# Substitutions in a nanobody directed at a bacterial UPF0235 protein

Target, a bacterial UPF0235 protein: MAIPTWLRECADGVEVFIYVQPGAKKTELAGDHDGALKLRINAPPVDGKANAAVIAFLADRCGVSKGKVLLLSGDTARRKRLQVIGITAASVVKQLAR

Starting nanobody (VHH, 124 residues): EVQLVESGGGLVQPGGSLRLSCAASGFSFEYFLLSWVRQAPGKGLEWIGRIHPGGSASYNPSLKSLVTISRDNSKNTLYLQMNSLRAEDTATYYCAKLSESGNSYSLSPSDYYWGQGTTVTVSS

In silico complex, binder last:
């Protein structure tokens, strides 16, 4: 099975590459964007609220607690790399590939 | 700019306890994995442990009984509690944050932002 370009397996979960589009009316996935999974978020384009929204979305969609979602890079950037602990790549593809 | 500032080091007697602090700024502390590392005089780096945003920590097995890592996300502060200190625990203690390009399980020093360190001397 091919792993999507926005996903990388790691020792105890996965890394997910997200391209964030803030200021949306609704938080929703919007397809692939240059090696990342595009996520529109209902949060302001500045401060830490975009990070909170991305983390909450991934935790909810993957069925894990927020404490199992780490931000690895992209603190102030649209392109973010996150880790989700305790989930397989197959499960993540199923939950996020819609 | 990412800044990490360790404090709480000093001279302590064998068998004593010490709590080190790491004040962090320049990033959204609450979302990142943070680590403690030490370097004894004339030795290489020794990883102590790491702590996830939710407070779950993992430790170097050889140090697990001696240390506890905690964090206070409301204060952007990372802590290292050390107990039953021995002469071999004399070292400079650093907190560390993974860089933008770092692998999440990297042990390479070049993958991290580092503080200046705080020195702990265990001597009678």
């Amino acid at each position: 099975m091919a792993i999507p370009t926005w996903l990388r397996e790691c020792a105890d979960g996965v890394e997910v590459f997200i391209y964030v589009q803030p200021g949306a009316k609704k938080t929703e996935l919007a397809g692939d964007h240059d090696g990342a999974l595009k996520l529109r978020i209902n949060a302001p384009p500045v401060d830490g609220k975009a990070n909170a929204a991305v983390i909450a979305f991934l935790a909810d969609r993957c069925g894990v607690s927020k404490g199992k979602v780490l931000l690895l890079s992209g603190d102030t950037a649209r392109r973010k790399r996150l880790q989700v602990i305790g989930i397989t790549a197959a499960s993540v593809v199923k939950q996020l590939a819609r | 700019e990412v800044q990490l500032v360790e404090s709480g080091g000093g001279l302590v007697q064998p068998g004593g306890s010490l709590r080190l602090s790491c004040a962090a700024s320049g990033f959204s502390f609450e979302y990142f994995l943070l680590s403690w590392v030490r370097q004894a005089p004339g030795k290489g780096l020794e990883w102590i442990g790491r702590i996830h945003p939710g407070g779950s920590a993992s430790y170097n097995p050889s140090l697990k009984s001696l240390v506890t890592i905690s964090r206070d996300n409301s204060k952007n502060t990372l802590y290292l509690q050390m107990n039953s200190l021995r002469a071999e625990d004399t070292a400079t203690y650093y907190c560390a944050k993974l860089s933008e390009s770092g692998n999440s399980y990297s042990l390479s020093p070049s993958d991290y932002y580092w503080g200046q360190g705080t020195t702990v001397t265990v001597s009678s």

## The target site

The site comprised target strand residues E15, V69–S73, R81, Q83 and I85, helix residues N51, A52, I55, G67 and K68, and loop residues C10–D12, G48, G74 and D75. Numbering runs sequentially along each chain and follows no antibody scheme.

All structures and binding effects were computed, and would need confirming by experiment. Each nanobody variant was built on and compared with the incumbent, the best design up to that point. Substitutions were carried forward only when their variant replaced it.

## CDR2 and target L70

The first variant carried H52→L in CDR2, where the histidine had no assignable contacts because the starting design could not be placed reliably. Predicted affinity rose sharply, and this variant became the incumbent. L52 packed against target L70, suggesting that a nonpolar side chain suited that leucine better than a polar imidazole did.

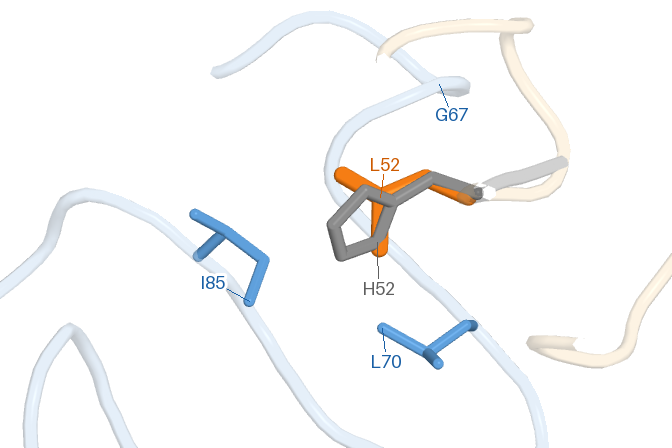
H52→L beside target G67, L70 and I85, with the old side chain gray, the new one orange and target residues blue. Throughout, dashed lines are the polar contacts of just the one model drawn; a bond that most other predictions lack is treated as absent in the text.

## CDR1 and CDR3 along the target strands

F32→V, S101→T, S104→D and Y105→W were introduced together. F32 had rested on target L71, L72 and D75, S101 had grazed target R81, and Y105 had lain against target C10 and A11. S104 had touched target L72 and hydrogen-bonded to target E15 and Q83. The variant came out far behind in the prediction, with no dependable binding mode. Repulsion between D104 and target E15 was one possible cause.

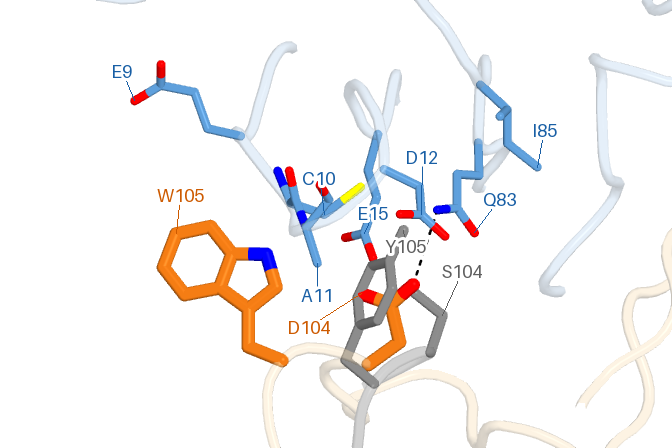
S104→D and Y105→W near target C10, A11, E15 and Q83.

L98→E and S99→F changed a leucine that packed against target L72 and a serine that only brushed target L72 and R81. Predicted affinity fell steeply, and the nanobody's placement became uncertain. Burying a carboxylate against a leucine would plausibly have been costly.

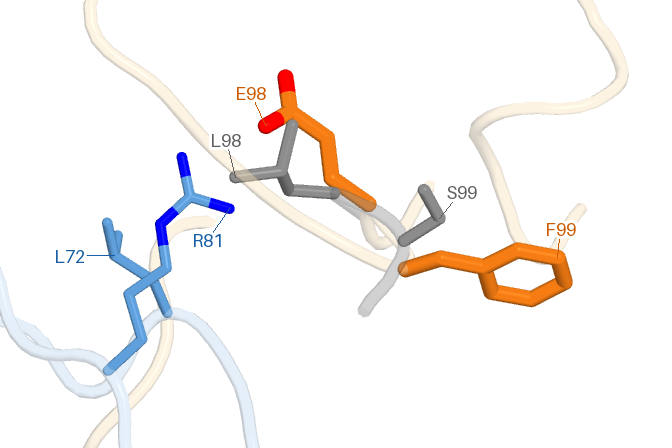
L98→E and S99→F with target L72 and R81.

The next variant combined F27→Y, S28→Y, S104→H and Y105→D. F27 had skimmed target D75, which S28 held by backbone and side-chain hydrogen bonds, while S104 and Y105 had made the contacts described above. It finished far behind in the prediction and lacked a reliable pose. Bulky rings may have been unable to reproduce the hydrogen bonds of the two serines.

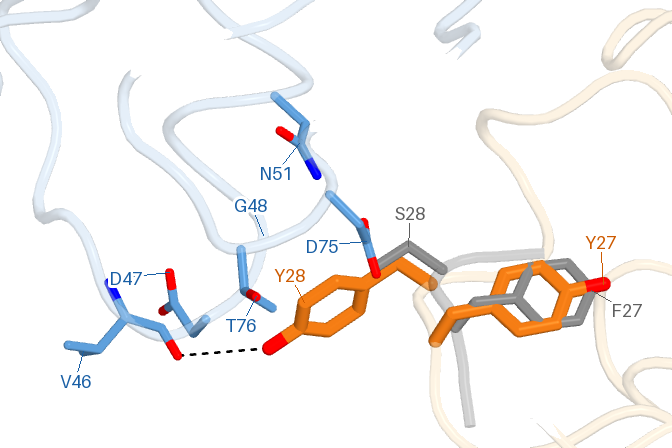
S28→Y and F27→Y near target G48, N51 and D75.

F32→I, P53→T, E100→L and Y105→N altered all three CDRs. Besides the aromatic contacts of F32 and Y105, these involved P53, which lay on target L70, and E100, which met target S73 and hydrogen-bonded to target G74 and R81. A large fall in predicted affinity followed. No trustworthy complex emerged, perhaps because two aromatic rings and a polar contact were removed at once.

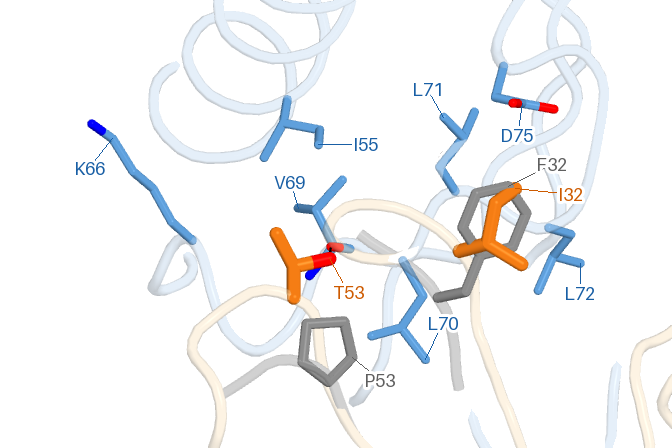
F32→I and P53→T with target L70, L71, L72 and D75.

Another variant carried S28→L, Y31→I, L98→M and Y105→H. Y31 had nestled among target N51, A52, I55 and L71, with hydrogen bonds to the target backbone at G48 and L71. S28, L98 and Y105 had met target D75, L72 and C10–A11, respectively. Predicted affinity fell heavily, leaving no clear pose. Isoleucine probably could not span the space between helix and strand as tyrosine had, although its effect was not isolated.

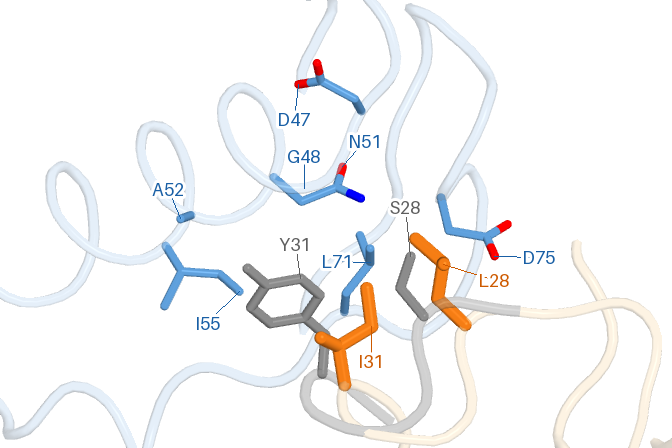
Y31→I and S28→L near target N51, A52, I55, L71 and D75.

S99→F and S101→G replaced two serines that lightly touched target R81 and, in the case of S99, target L72. The pair came out ahead in the prediction and was carried forward. F99 only grazed target L72, and G101 only grazed target L72, S73 and R81. Elsewhere, G54 gained a backbone hydrogen bond with target G67, while F32 lost its packing on target L72. These contacts did not readily explain the gain. The tolerance of F99 here did point to L98→E as the likelier liability in the earlier pair.

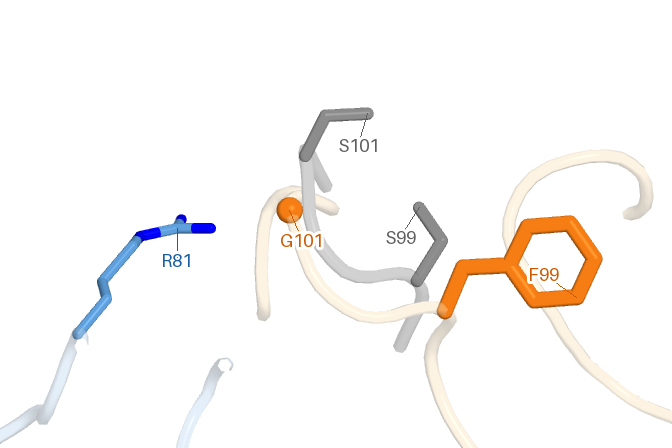
S101→G and S99→F beside target R81.

L33→F, tested alone, enlarged a CDR1 residue that sat against target L70. Predicted affinity was essentially unchanged, and the incumbent stayed. F33 reached both target L70 and L72, and F32 and S104 also settled onto target L72, but the bond between G54 and target G67 disappeared. The gains and the loss may have cancelled.

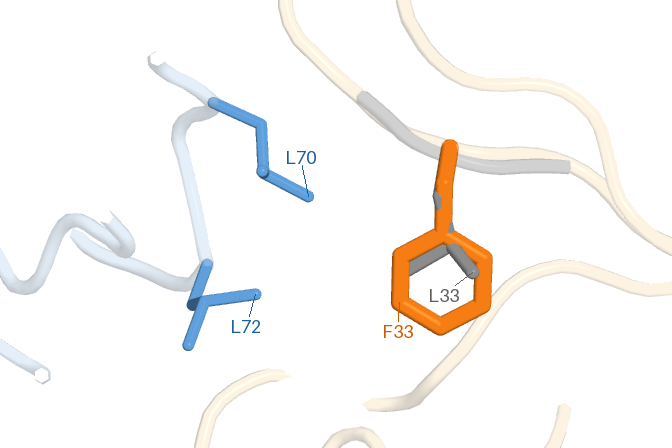
L33→F with target L70 and L72.

## Around target L71–D75

F27→Y and E100→D affected two neighbours of target D75. F27 had made only glancing contact, whereas E100 had lain on target S73 and bonded to the target backbone at G74 and D75, despite the like charge nearby. The variant came out far behind in the prediction, without a settled pose. Aspartate may have been too short for those bonds, or the added hydroxyl at position 27 may have been poorly accommodated.

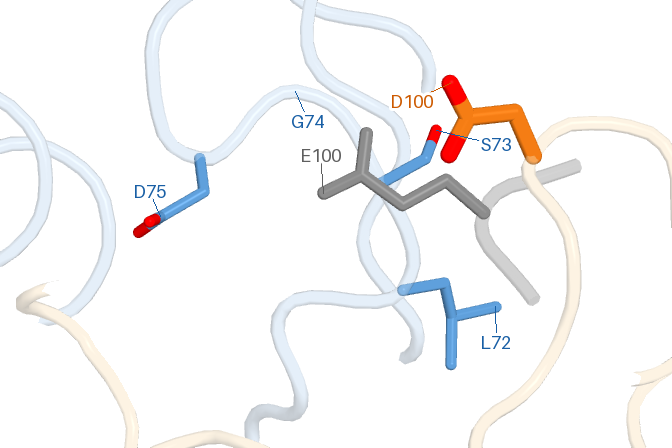
E100→D beside target L72, S73, G74 and D75.

Y31→L was paired with N103→S. Y31 had packed against target N51, I55 and L71, while N103 had no persistent partner. Predicted affinity fell sharply, and the complex could not be modelled with confidence. Loss of the tyrosine ring was the likelier cause, consistent with the earlier variant carrying isoleucine there.

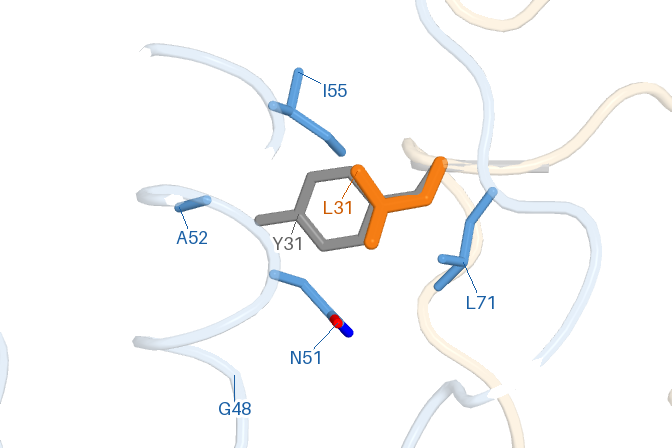
Y31→L laid onto the incumbent's pose, with target N51, A52, I55 and L71.

F27→K, S28→R, Y31→L and G102→Y replaced the same tyrosine, both N-terminal CDR1 contacts with target D75, and a glycine whose backbone bonded to target R81. This combination ended far behind in the prediction, with no reliable placement. Any attraction between the new positive charges and target D75 apparently did not compensate for the other changes.

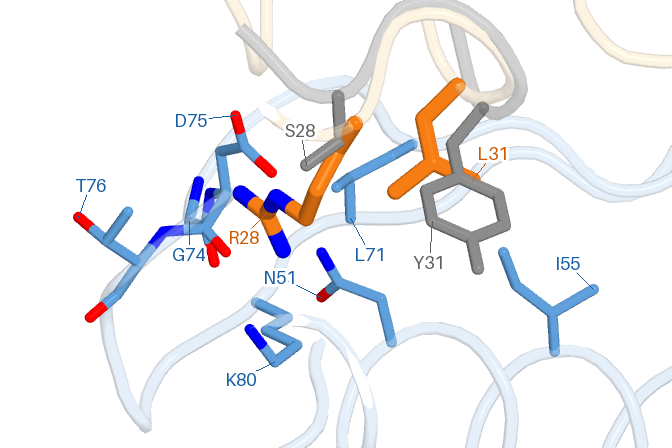
Y31→L and S28→R laid onto the incumbent's pose, with target N51, I55, L71 and D75.

In the following variant, F27→V, S28→M and F32→S changed three residues touching target D75, the last also resting on target L71, and S56→D changed one that brushed target K68. Predicted affinity fell by a wide margin, and the binding mode was unresolved. Losing the S28 hydroxyl and the F32 ring may have outweighed any charge pairing with target K68.

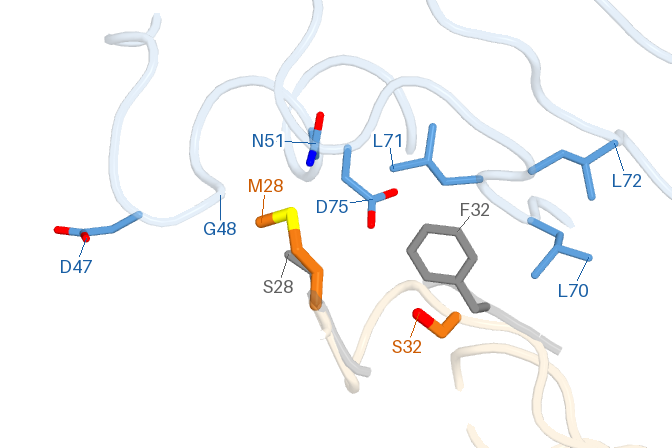
S28→M and F32→S near target N51, L71, L72 and D75.

S28→D, L33→Y, E100→S and G101→S came next. The old residues had, respectively, bonded to target D75, leaned on target L70, engaged target S73–D75 and skimmed target L72, S73 and R81. The prediction put the variant far behind, with no credible pose. D28 would have set one carboxylate against another at target D75, and S100 probably lacked the reach of glutamate.

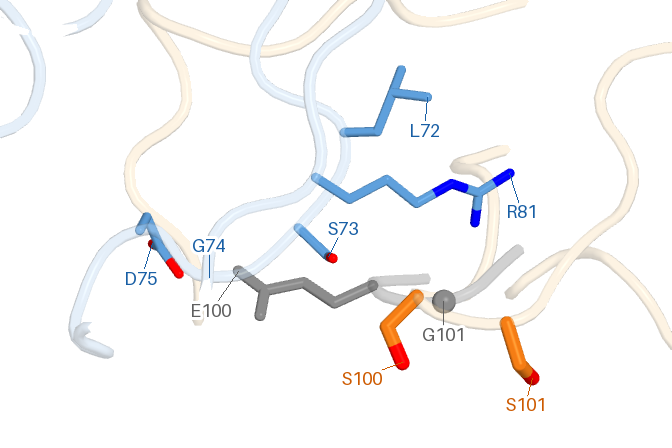
E100→S and G101→S with target L72–D75 and R81.

G54→H and E100→Q altered two residues that hydrogen-bonded to the target backbone, at G67 and at G74–D75, respectively. Predicted affinity fell greatly, and no firm placement was obtained. Glutamine removed the like charge beside target D75, but it may have been a weaker hydrogen-bond acceptor, or histidine may have distorted CDR2.

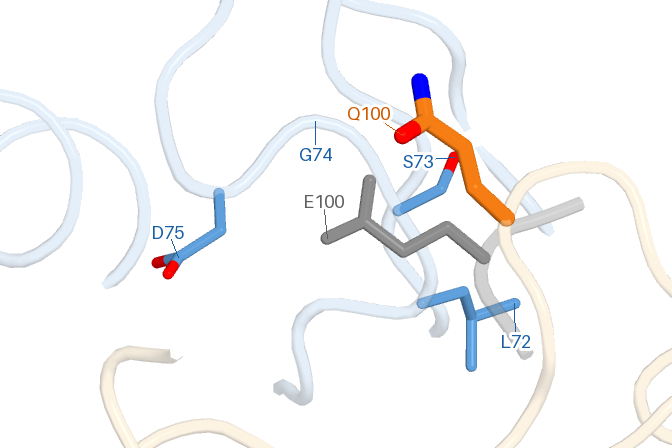
E100→Q beside target L72, S73, G74 and D75.

## CDR3 near target Q83 and the C10–D12 loop

P53→Y, G101→S, S104→T and Y105→L were tested as a set. P53 had lain on target L70, G101 had made only light contacts, and S104 had bonded to target Q83. Y105 had covered target C10–D12 and hydrogen-bonded to target D12 and Q83. The set came out far behind in the prediction, its pose uncertain. Leucine could not supply the tyrosine's side-chain hydrogen bonds, and Y53 may have crowded target L70.

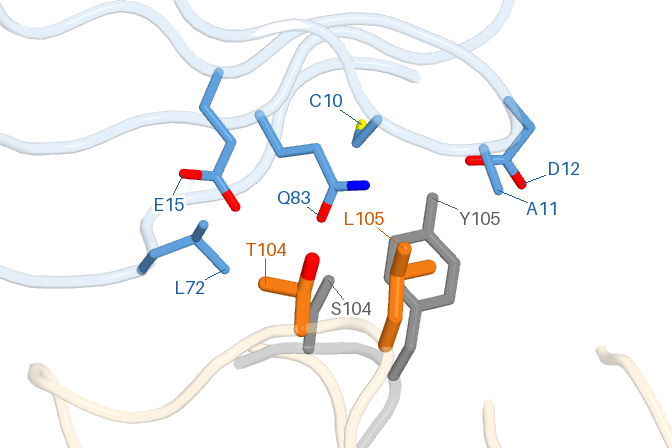
Y105→L and S104→T laid onto the incumbent's pose, with target C10–D12, E15 and Q83.

L33→F, G101→S, G102→S and S104→P were also tested as a set. L33 had met target L70, G101 had skimmed the strands, and G102 and S104 had hydrogen-bonded to target R81 and Q83, respectively. Predicted affinity rose, making this variant the incumbent. P104 packed against target L72 and Q83 in place of the serine's bond, and F33 spanned target L70 and L72. F32 regained target L72, S102 kept the backbone bond to target R81, and S101 grazed that arginine. Fuller burial of target L72 may have helped, but L33→F alone had been neutral, so the gain apparently required at least one of its companions.

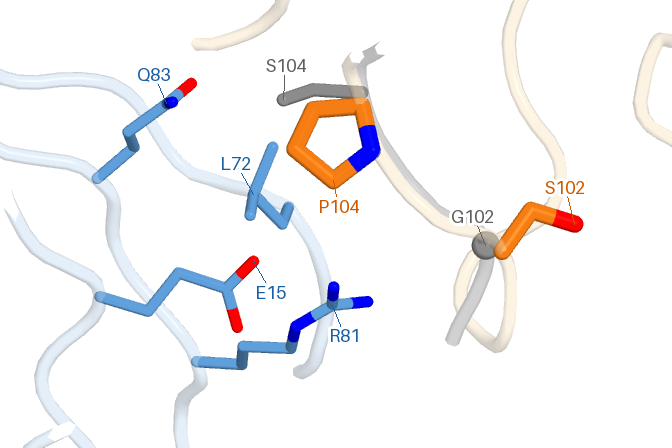
S104→P and G102→S with target E15, L72, R81 and Q83.

A further variant carried F27→N, S28→F, N103→I and P104→T. F27 and N103 had lightly touched target D75 and R81, respectively, S28 had bonded to target D75, and P104 had rested on target L72 and Q83. Predicted affinity fell steeply, with no dependable complex. Removal of the S28 hydroxyl or of the rigid proline ring could have contributed.

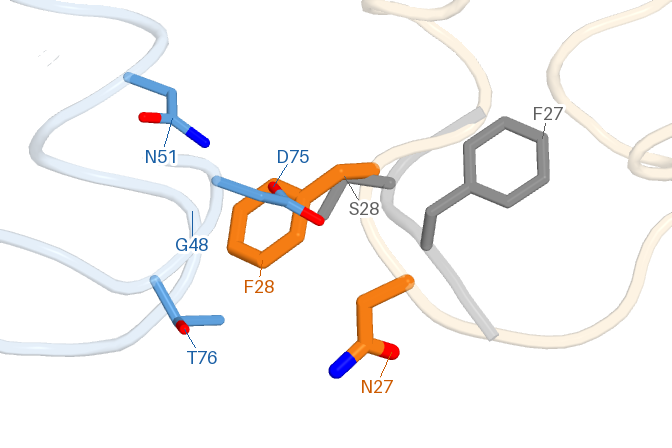
S28→F and F27→N laid onto the incumbent's pose, with target G48, N51, D75 and T76.

E100→G and Y105→L replaced a glutamate lying on target S73 and the tyrosine engaging target C10–D12 and Q83. The pair came out far behind in the prediction, although a pose was retained. G100 preserved a backbone bond to target R81 but lost the packing, and L105 reached only target A11. A new salt bridge from R50 to target D12 and contact between L52 and target I85 apparently did not offset these losses.

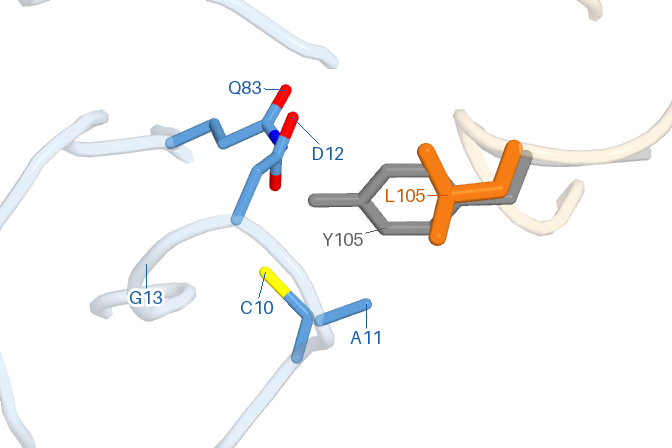
Y105→L beside target C10, A11, D12 and Q83.

## The whole interface

The best design carried L33→F, H52→L, S99→F, G102→S and S104→P, with position 101 returned to serine. Its interface was modelled with confidence, and its predicted affinity was far above that of the start.

Best design: EVQLVESGGGLVQPGGSLRLSCAASGFSFEYFFLSWVRQAPGKGLEWIGRILPGGSASYNPSLKSLVTISRDNSKNTLYLQMNSLRAEDTATYYCAKLFESSNPYSLSPSDYYWGQGTTVTVSS

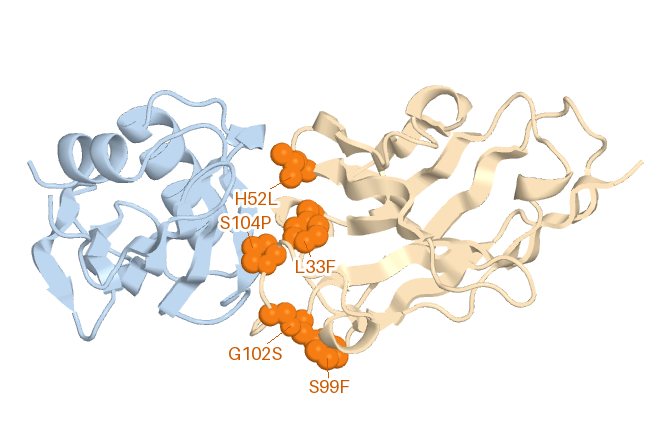
The final complex, with the target pale blue, the nanobody pale orange and side chains differing from the start as orange spheres.

The predictions favored nonpolar cover over target L70–L72, supplied by nanobody F32, F33, P53 and P104. Leucine in place of histidine at position 52 was the only substitution shown to raise predicted affinity by itself. Tyrosines were favored on either side, with Y31 between the target helix and L71, and Y105 against target C10–D12 and Q83. The polar contacts called for a small hydroxyl at position 28 facing target D75, glutamate at position 100 beside target S73, and backbone at positions 100 and 102 available to target R81.

The predictions disfavored variants that removed the aromatic rings at nanobody positions 31, 32 or 105, replaced S28 or E100, or introduced acidic side chains near target L72, E15 or D75. Because these substitutions came in groups, the evidence against any one of them remained indirect.